# Nanobody mutants against a DUF3783 domain-containing protein

The target is a DUF3783 domain-containing protein from Oscillospiraceae.

Target sequence: MTKVLLYNIEKGKAAKIKMLCHKLNIASQTVSKEEFGLKLKSLLGLDDDKTVKADSDFDEEMLYLADFYGAMLNIFLNQLKRQKTPVALKAVKTDTNIEFTSYELYREISAEREVLNNK

Starting nanobody, numbered sequentially rather than by an antibody scheme: DVQLVESGGGLVQPGGSLRLSCAASGFTFFITAMGWFRQAPGKEREFIGAINISGRQQYYAVSEKGRFTISRDNSKNTLYLQMNSLRPEDTAVYYCAADTKHYDLLFIEGEVDYWGQGTLVTVSS

Backbone model:
Amino acid sequence: MTKVLLYNIEKGKAAKIKMLCHKLNIASQTVSKEEFGLKLKSLLGLDDDKTVKADSDFDEEMLYLADFYGAMLNIFLNQLKRQKTPVALKAVKTDTNIEFTSYELYREISAEREVLNNK
Amino acid sequence: DVQLVESGGGLVQPGGSLRLSCAASGFTFFITAMGWFRQAPGKEREFIGAINISGRQQYYAVSEKGRFTISRDNSKNTLYLQMNSLRPEDTAVYYCAADTKHYDLLFIEGEVDYWGQGTLVTVSS
């Protein structure tokens, strides 16, 4: 099921992103800081593992984009820019990163973002 | 003088496989998200899939999932498309694409600024 997980996004901005999701028939969910240590797989309801890694926190905005088909992903990303709600840290669901916690995902894509910044 | 040069196209029978390459030069490849597109005769250009800068995130058009695999080798400045279980409907010119100016972690189709010349794939019995 196509779904967007939202992290650390200010309430007004998050509401705009959730409204966009609703218009596109995309599910959306804000992830609370208490949930950052759950596996993404568990957050998406793909298993029952409730294990939470302690001390897994970050404050930067992030989006996790699960089960998008190609055209819908492109529409979503363009609409984020058009409505002026960009989020720098974005990742699509993969077989590898579904096994991460949200914190582990943050660490990985932050490292990729640093490569871009040091071009 | 950005260049994207596709190769590996040709004639293949249904059910066969091809691996396309896209050699890139004139820009910083390892910070550029890349995509593959195709255009069949008389049709609009169609998104196939994309890959992020590290090669760790790939996403595909739904119709292509499971048959096609995008990869990259940043040490060789090369993007790849592995195509399996080919069908006559896959006959098209295949293009690699880059957004060299926006430095997004994910590929955004509407921001492509460079296209390769294309390589023809013909799937026919």
């Amino acid at each position: 099921m196509t779904k967007v997980l939202l992290y650390n996004i200010e309430k007004g901005k998050a509401a705009k992103i959730k409204m966009l999701c609703h218009k596109l028939n995309i599910a959306s969910q804000t992830v609370s800081k208490e949930e950052f240590g759950l596996k993404l797989k568990s957050l998406l309801g793909l298993d029952d593992d409730k294990t939470v890694k302690a001390d897994s926190d970050f404050d930067e905005e992030m989006l996790y984009l699960a089960d998008f088909y190609g055209a819908m992903l492109n529409i979503f990303l363009n609409q984020l820019k058009r409505q002026k709600t960009p989020v720098a840290l974005k990742a699509v669901k993969t077989d590898t990163n579904i096994e991460f916690t949200s914190y582990e995902l943050y660490r990985e894509i932050s490292a990729e973002r640093e490569v871009l910044n040091n071009k | 003088d950005v260049q994207l040069v596709e190769s590996g196209g040709g004639l293949v029978q249904p059910g066969g496989s091809l691996r396309l390459s896209c050699a890139a030069s004139g820009f910083t490849f390892f910070i550029t998200a890349m995509g593959w597109f195709r255009q069949a005769p008389g049709k609009e250009r169609e998104f196939i899939g994309a890959i992020n800068i590290s090669g760790r995130q790939q996403y595909y058009a739904v119709s292509e999932k499971g048959r096609f695999t995008i990869s990259r080798d940043n040490s060789k400045n090369t993007l790849y498309l592995q195509m399996n279980s080919l069908r006559p409907e896959d006959t098209a010119v295949y293009y690699c694409a880059a957004d060299t100016k926006h430095y997004d972690l994910l590929f955004i189709e509407g921001e492509v600024d460079y296209w390769g010349q294309g390589t023809l794939v013909t799937v026919s019995s």

All structures and binding outcomes here are computational estimates, and none has been measured.

## The CDR3 and CDR2 loops

What does D104G do to the starting nanobody, our first template? Asp104 in CDR3 only grazes target Leu116.

Result: Predicted affinity increases greatly, and this mutant becomes the template. Gly104 hydrogen-bonds through its backbone to target Glu112 and to the backbone of target Val92, and several other contacts shift. Removing the side chain probably lets the loop approach the target strand, and may relieve charge repulsion with Glu112.

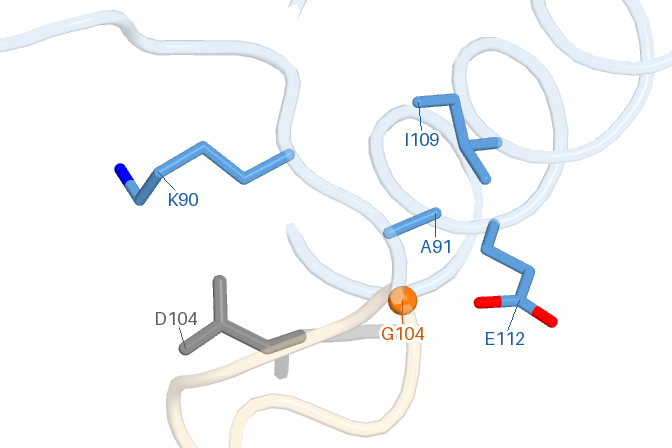
D104G near target Lys90, Ala91, Ile109 and Glu112, with the old binder laid onto the new pose (old side chain gray, new orange, target residues blue). Dashes in these pictures mark polar contacts in a single prediction; a bond that most other predictions lack is treated as absent in the text.

How does N52L fare? Asn52 in CDR2 hydrogen-bonds to target Glu112.

Result: The mutant is far less likely to bind, by the model, and cannot be placed reliably. Leucine is similar in size but its side chain cannot hydrogen-bond, so it may leave the glutamate short of a polar partner.

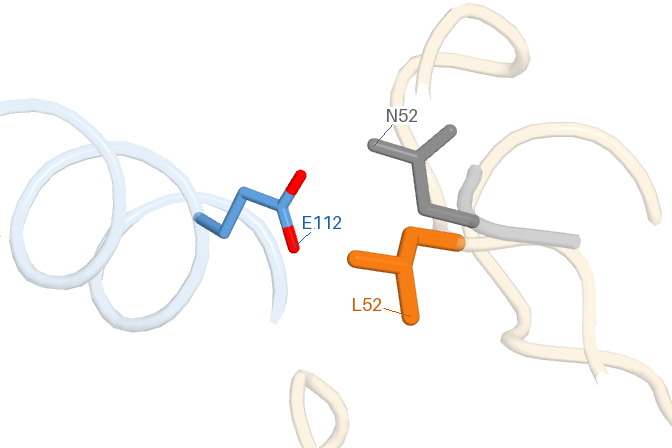
N52L beside target Glu112.

What follows from Q57H? Gln57 in CDR2 hydrogen-bonds to target Thr94 and Asn97 and rests against Thr94 and Thr96.

Result: Predicted affinity is lower, so Gln57 stays. His57 hydrogen-bonds to target Thr94 and Glu108 and also contacts Thr96, Asn97 and Phe100. However, the bond to Asn97 goes, and binder Tyr59 loses its packing against target Phe68 and Leu73. The rigid ring may suit this polar patch less well than a flexible amide.

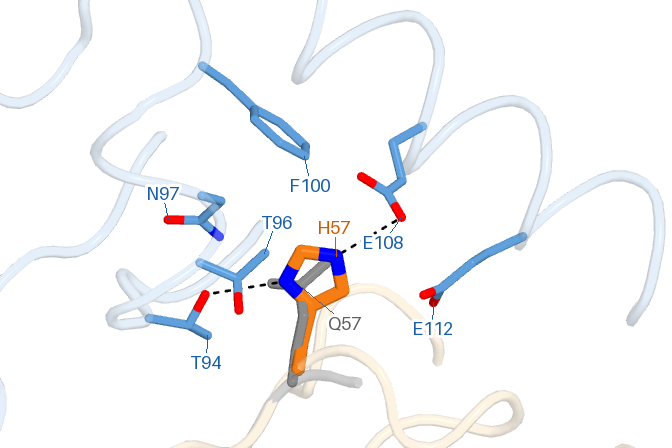
Q57H among target Thr94, Thr96, Asn97, Phe100 and Glu108.

What is the effect of L106F? Leu106 in CDR3 lies against target Lys90.

Result: The mutation is predicted to destabilize the complex severely. No dependable structure emerges, but a plausible reason is that the aromatic ring is too bulky for leucine's space.

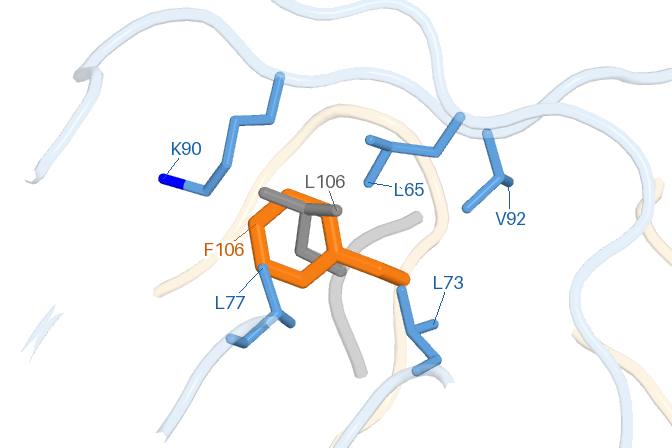
L106F with target Leu65, Leu73, Leu77, Lys90 and Val92.

What happens with Y103N? Tyr103 in CDR3 hydrogen-bonds to the backbone of target Ala88 and nestles against Leu89, Glu112, Arg113 and Leu116.

Result: Predicted affinity decreases sharply, and the binder's position becomes uncertain. Asparagine is probably too small to cover the same surface while reaching the Ala88 backbone.

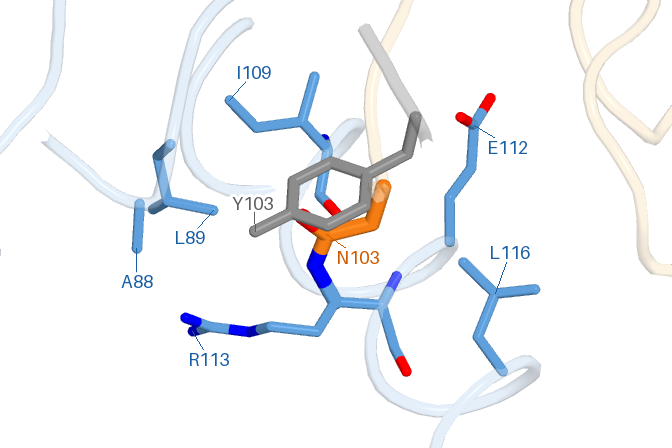
Y103N with target Ala88, Leu89, Glu112, Arg113 and Leu116.

How does Y103R+L105I compare with the template? Binder Tyr103 spans target Ala88, Leu89 and the C-terminal helix, while binder Leu105 contacts target Val92.

Result: The predicted effect is strongly negative, with no trustworthy arrangement of the complex. Losing the aromatic ring may matter, as may isoleucine's branching near the backbone, but this pair cannot separate the two.

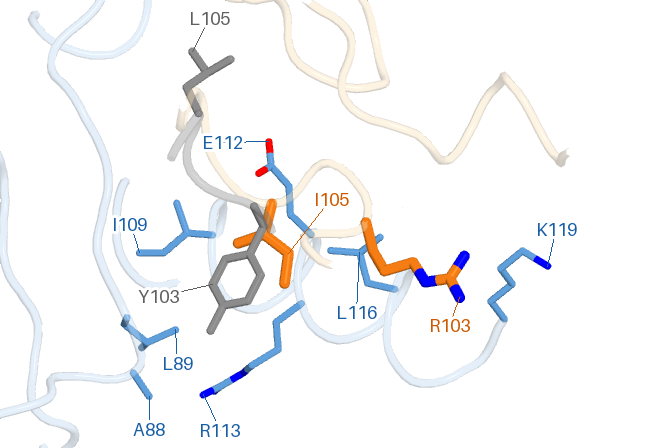
Y103R+L105I laid onto the template's pose, near target Ala88, Leu89, Glu112, Arg113 and Leu116.

What does T100I change? Thr100 in CDR3 has only marginal contact with target Leu116.

Result: Predicted affinity is much lower. Ile100 merely brushes target Leu116 and Lys119. Binder Ile53 gains contact with target Glu112, but binder Gln57 loses packing against target Thr94, as does binder Tyr59 against target Phe68 and Leu73. The local contacts do not explain so large a drop.

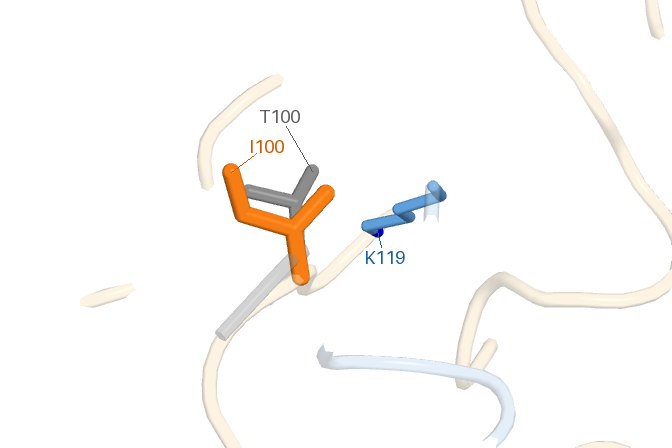
T100I beside target Lys119.

What comes of Q57T+Y59W in CDR2? Gln57 hydrogen-bonds to target Thr94 and Asn97. Binder Tyr59 bonds to the backbone of target Phe68 and lies against Phe68, Leu73 and Val92.

Result: By the model, this mutant is much less likely to bind, and its contacts cannot be read reliably. Threonine may be too short to reach glutamine's partners, and tryptophan is bulkier than tyrosine and lacks its hydroxyl. Either could be responsible.

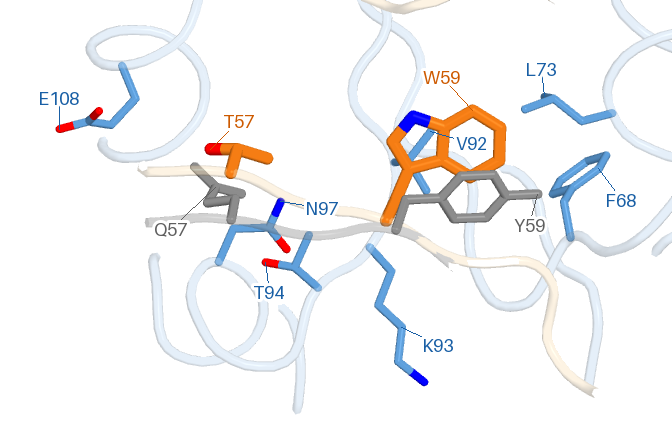
Q57T+Y59W with target Phe68, Leu73, Val92, Thr94 and Asn97.

Where does Y103K lead? Binder Tyr103 still sits between target Leu89 and the helix bearing Glu112, Arg113 and Leu116.

Result: Predicted affinity decreases steeply, with no convincing placement, so the template still carries only D104G. Every mutant lacking Tyr103 fares poorly, which suggests that the site favors a broad ring tipped with a hydroxyl.

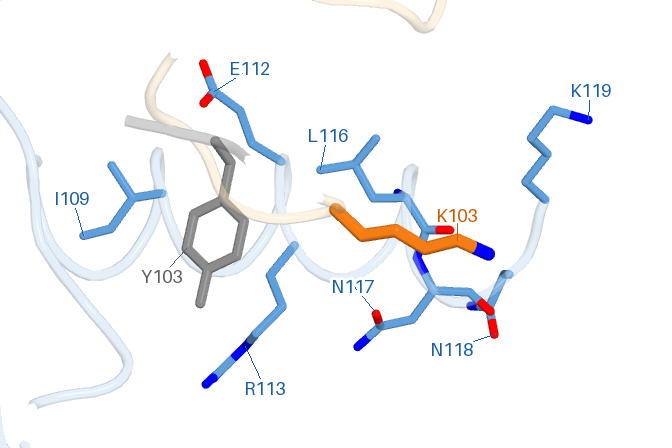
Y103K laid onto the template's pose, near target Ile109, Glu112, Arg113 and Leu116.

## Around the target's helices

How does I31A affect the complex? Ile31 in CDR1 touches target Val115 and Lys119.

Result: The mutation is predicted to stabilize the complex greatly and joins the template. Ala31 keeps the Lys119 contact, while binder Thr28, Phe30 and Ile53 gain contacts with target Lys119, Val115 and Glu112, respectively. Farther away, binder Tyr59 loses some packing and binder Ala61 loses a backbone hydrogen bond to target Gly70. The smaller side chain seems to let its neighbors settle against the end of the helix.

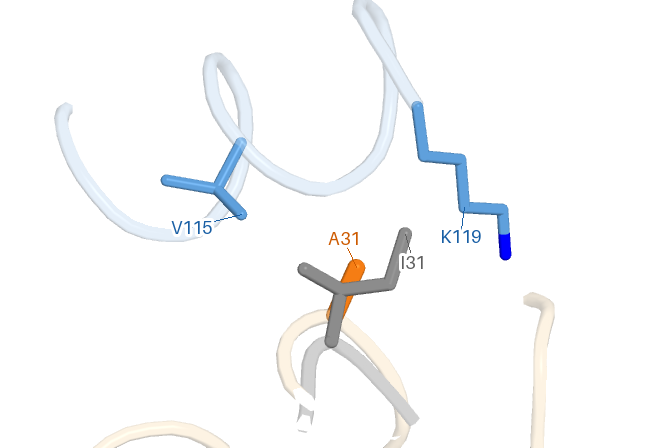
I31A with target Val115 and Lys119.

What about T100Y? In this template, binder Thr100 hydrogen-bonds through its backbone to target Lys119.

Result: Predicted affinity is far lower, and Thr100 stays. Tyr100 leans on Lys119 without that bond. Binder Thr28 loses contact with target Lys119, and binder Ile108 with target Asn74 and Leu77. Together with T100I, this suggests that a small polar residue helps CDR3 hold its shape.

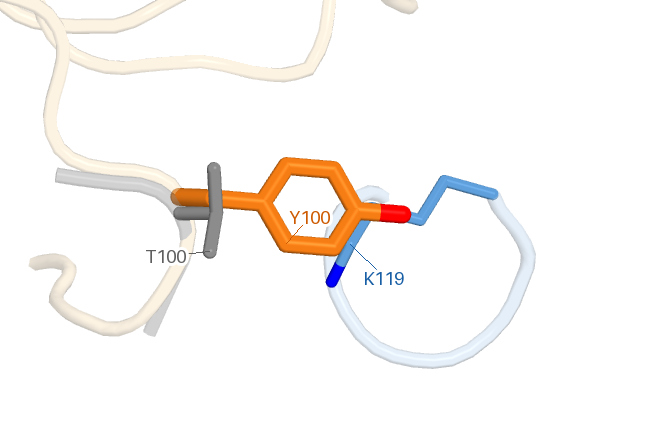
T100Y beside target Lys119.

How does F30K+N52Y turn out? Phe30 in CDR1 rests on target Val115, and binder Asn52 hydrogen-bonds to target Glu112.

Result: The predicted effect is large and negative. Lys30 scarcely reaches Val115, and Tyr52 only skims target Val92 and Glu112. Binder Gly104 loses its bond to Val92, and binder Tyr103 its contact with target Leu89. Losing Asn52 may be costly, as in N52L, but the charge replacing Phe30 could also contribute.

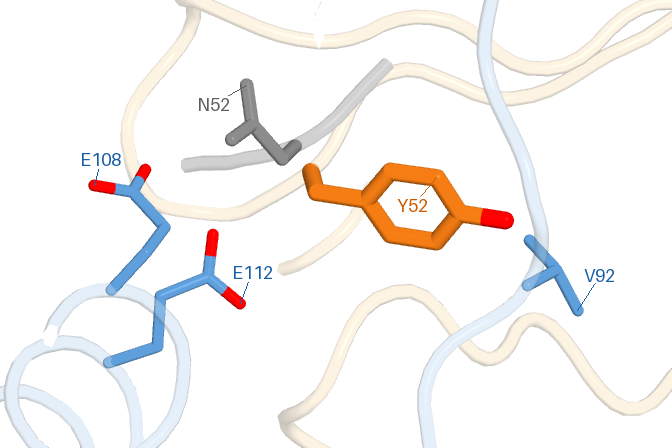
N52Y with target Val92, Glu108 and Glu112.

What does S54F+I108L do? Ser54 in CDR2 has no consistent target contact, while Ile108 in CDR3 touches target Asn74 and Leu77.

Result: Predicted affinity is higher, and both mutations enter the template. Phe54 lies across target Glu108, Ala111, Glu112 and Val115, and binder Leu108 meets target Leu73 and Asn74. Binder Asn52 adds a hydrogen bond to target Glu108 and packing against Glu112. Covering more helix surface with a ring may help, though neither mutation is tested alone.

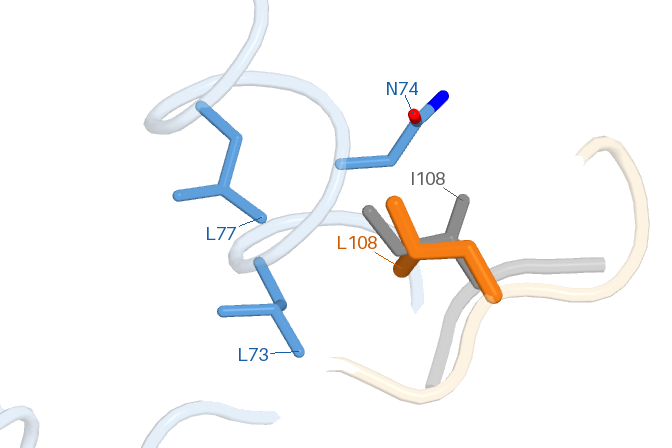
I108L with target Leu73, Asn74 and Leu77.

## Along the target strand at Val92

What is the outcome of G104S? The backbone of binder Gly104 hydrogen-bonds to target Val92 and Glu112.

Result: The model makes this mutant far less likely to bind. Ser104 loses both bonds and only grazes target Lys90 and Glu112, while binder Leu106 loses contact with target Ala91. Even a small side chain appears to obstruct the close approach of the backbones.

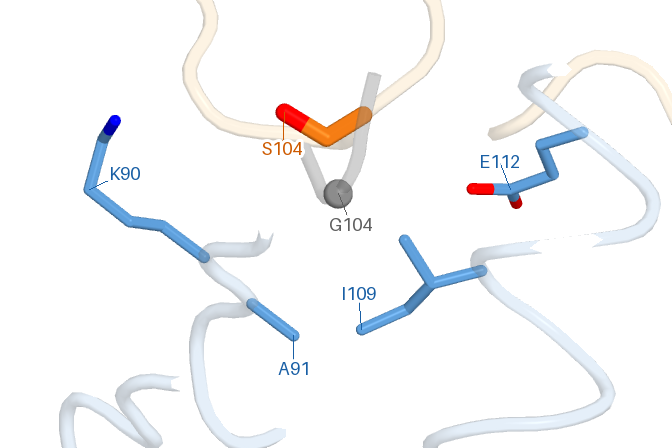
G104S with target Lys90, Ala91, Ile109 and Glu112.

How does Y59A+G104S fare? Binder Tyr59 bonds to the backbone of target Phe68 and touches Val92, and binder Gly104 bonds to target Val92 and Glu112.

Result: The pair is predicted to destabilize the complex greatly, so the template stands. Ala59 hardly reaches Val92 and loses the Phe68 bond. Ser104 hydrogen-bonds to target Lys90 and Glu112 and contacts Ala91 and Ile109, but the Val92 backbone bond is again missing. That shared loss probably matters, while the cost of Y59A alone is unknown.

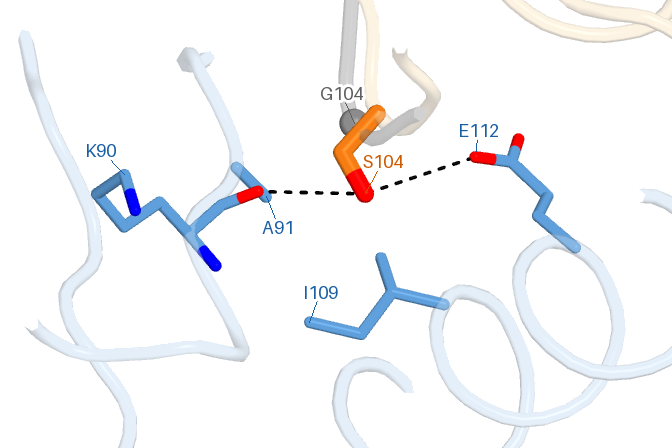
G104S in the double mutant, with target Lys90, Ala91, Ile109 and Glu112.

## The whole interface

The best design is I31A+S54F+D104G+I108L, with predicted affinity far higher than that of the start.

Final sequence: DVQLVESGGGLVQPGGSLRLSCAASGFTFFATAMGWFRQAPGKEREFIGAINIFGRQQYYAVSEKGRFTISRDNSKNTLYLQMNSLRPEDTAVYYCAADTKHYGLLFLEGEVDYWGQGTLVTVSS

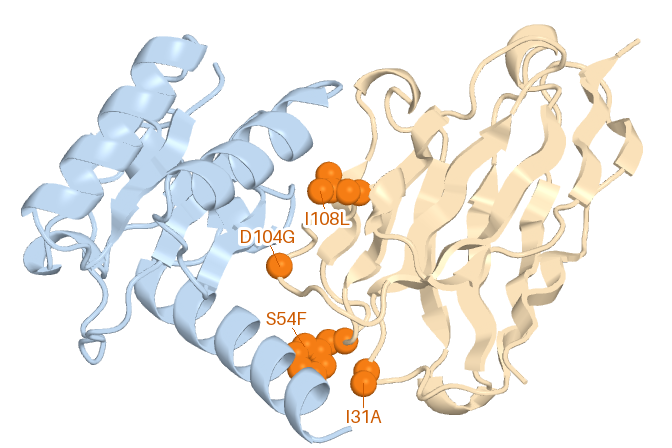
The final complex, with the target pale blue, the binder pale orange and side chains that differ from the start as orange spheres.

The predictions favor a CDR3 that lies close to the target strand, with glycine at binder position 104 bonding to target Val92 and tyrosine at 103 bridging strand and helix. Aliphatic side chains at binder positions 106 and 108 cover the surface around target Leu73, Leu77 and Ala91.

In CDR2, they favor the amides of Asn52, facing target Glu108 and Glu112, and Gln57, facing target Thr94 and Asn97. The best design also has aromatic rings at binder positions 30, 54 and 59, although their individual contributions are untested. Near target Lys119, small binder residues do best: alanine at 31 and threonine at 100.

By the model, the binder changes to avoid are adding a side chain at 104, replacing Tyr103 with a small or charged residue, enlarging 100 or 106, and giving up the amides at 52 and 57.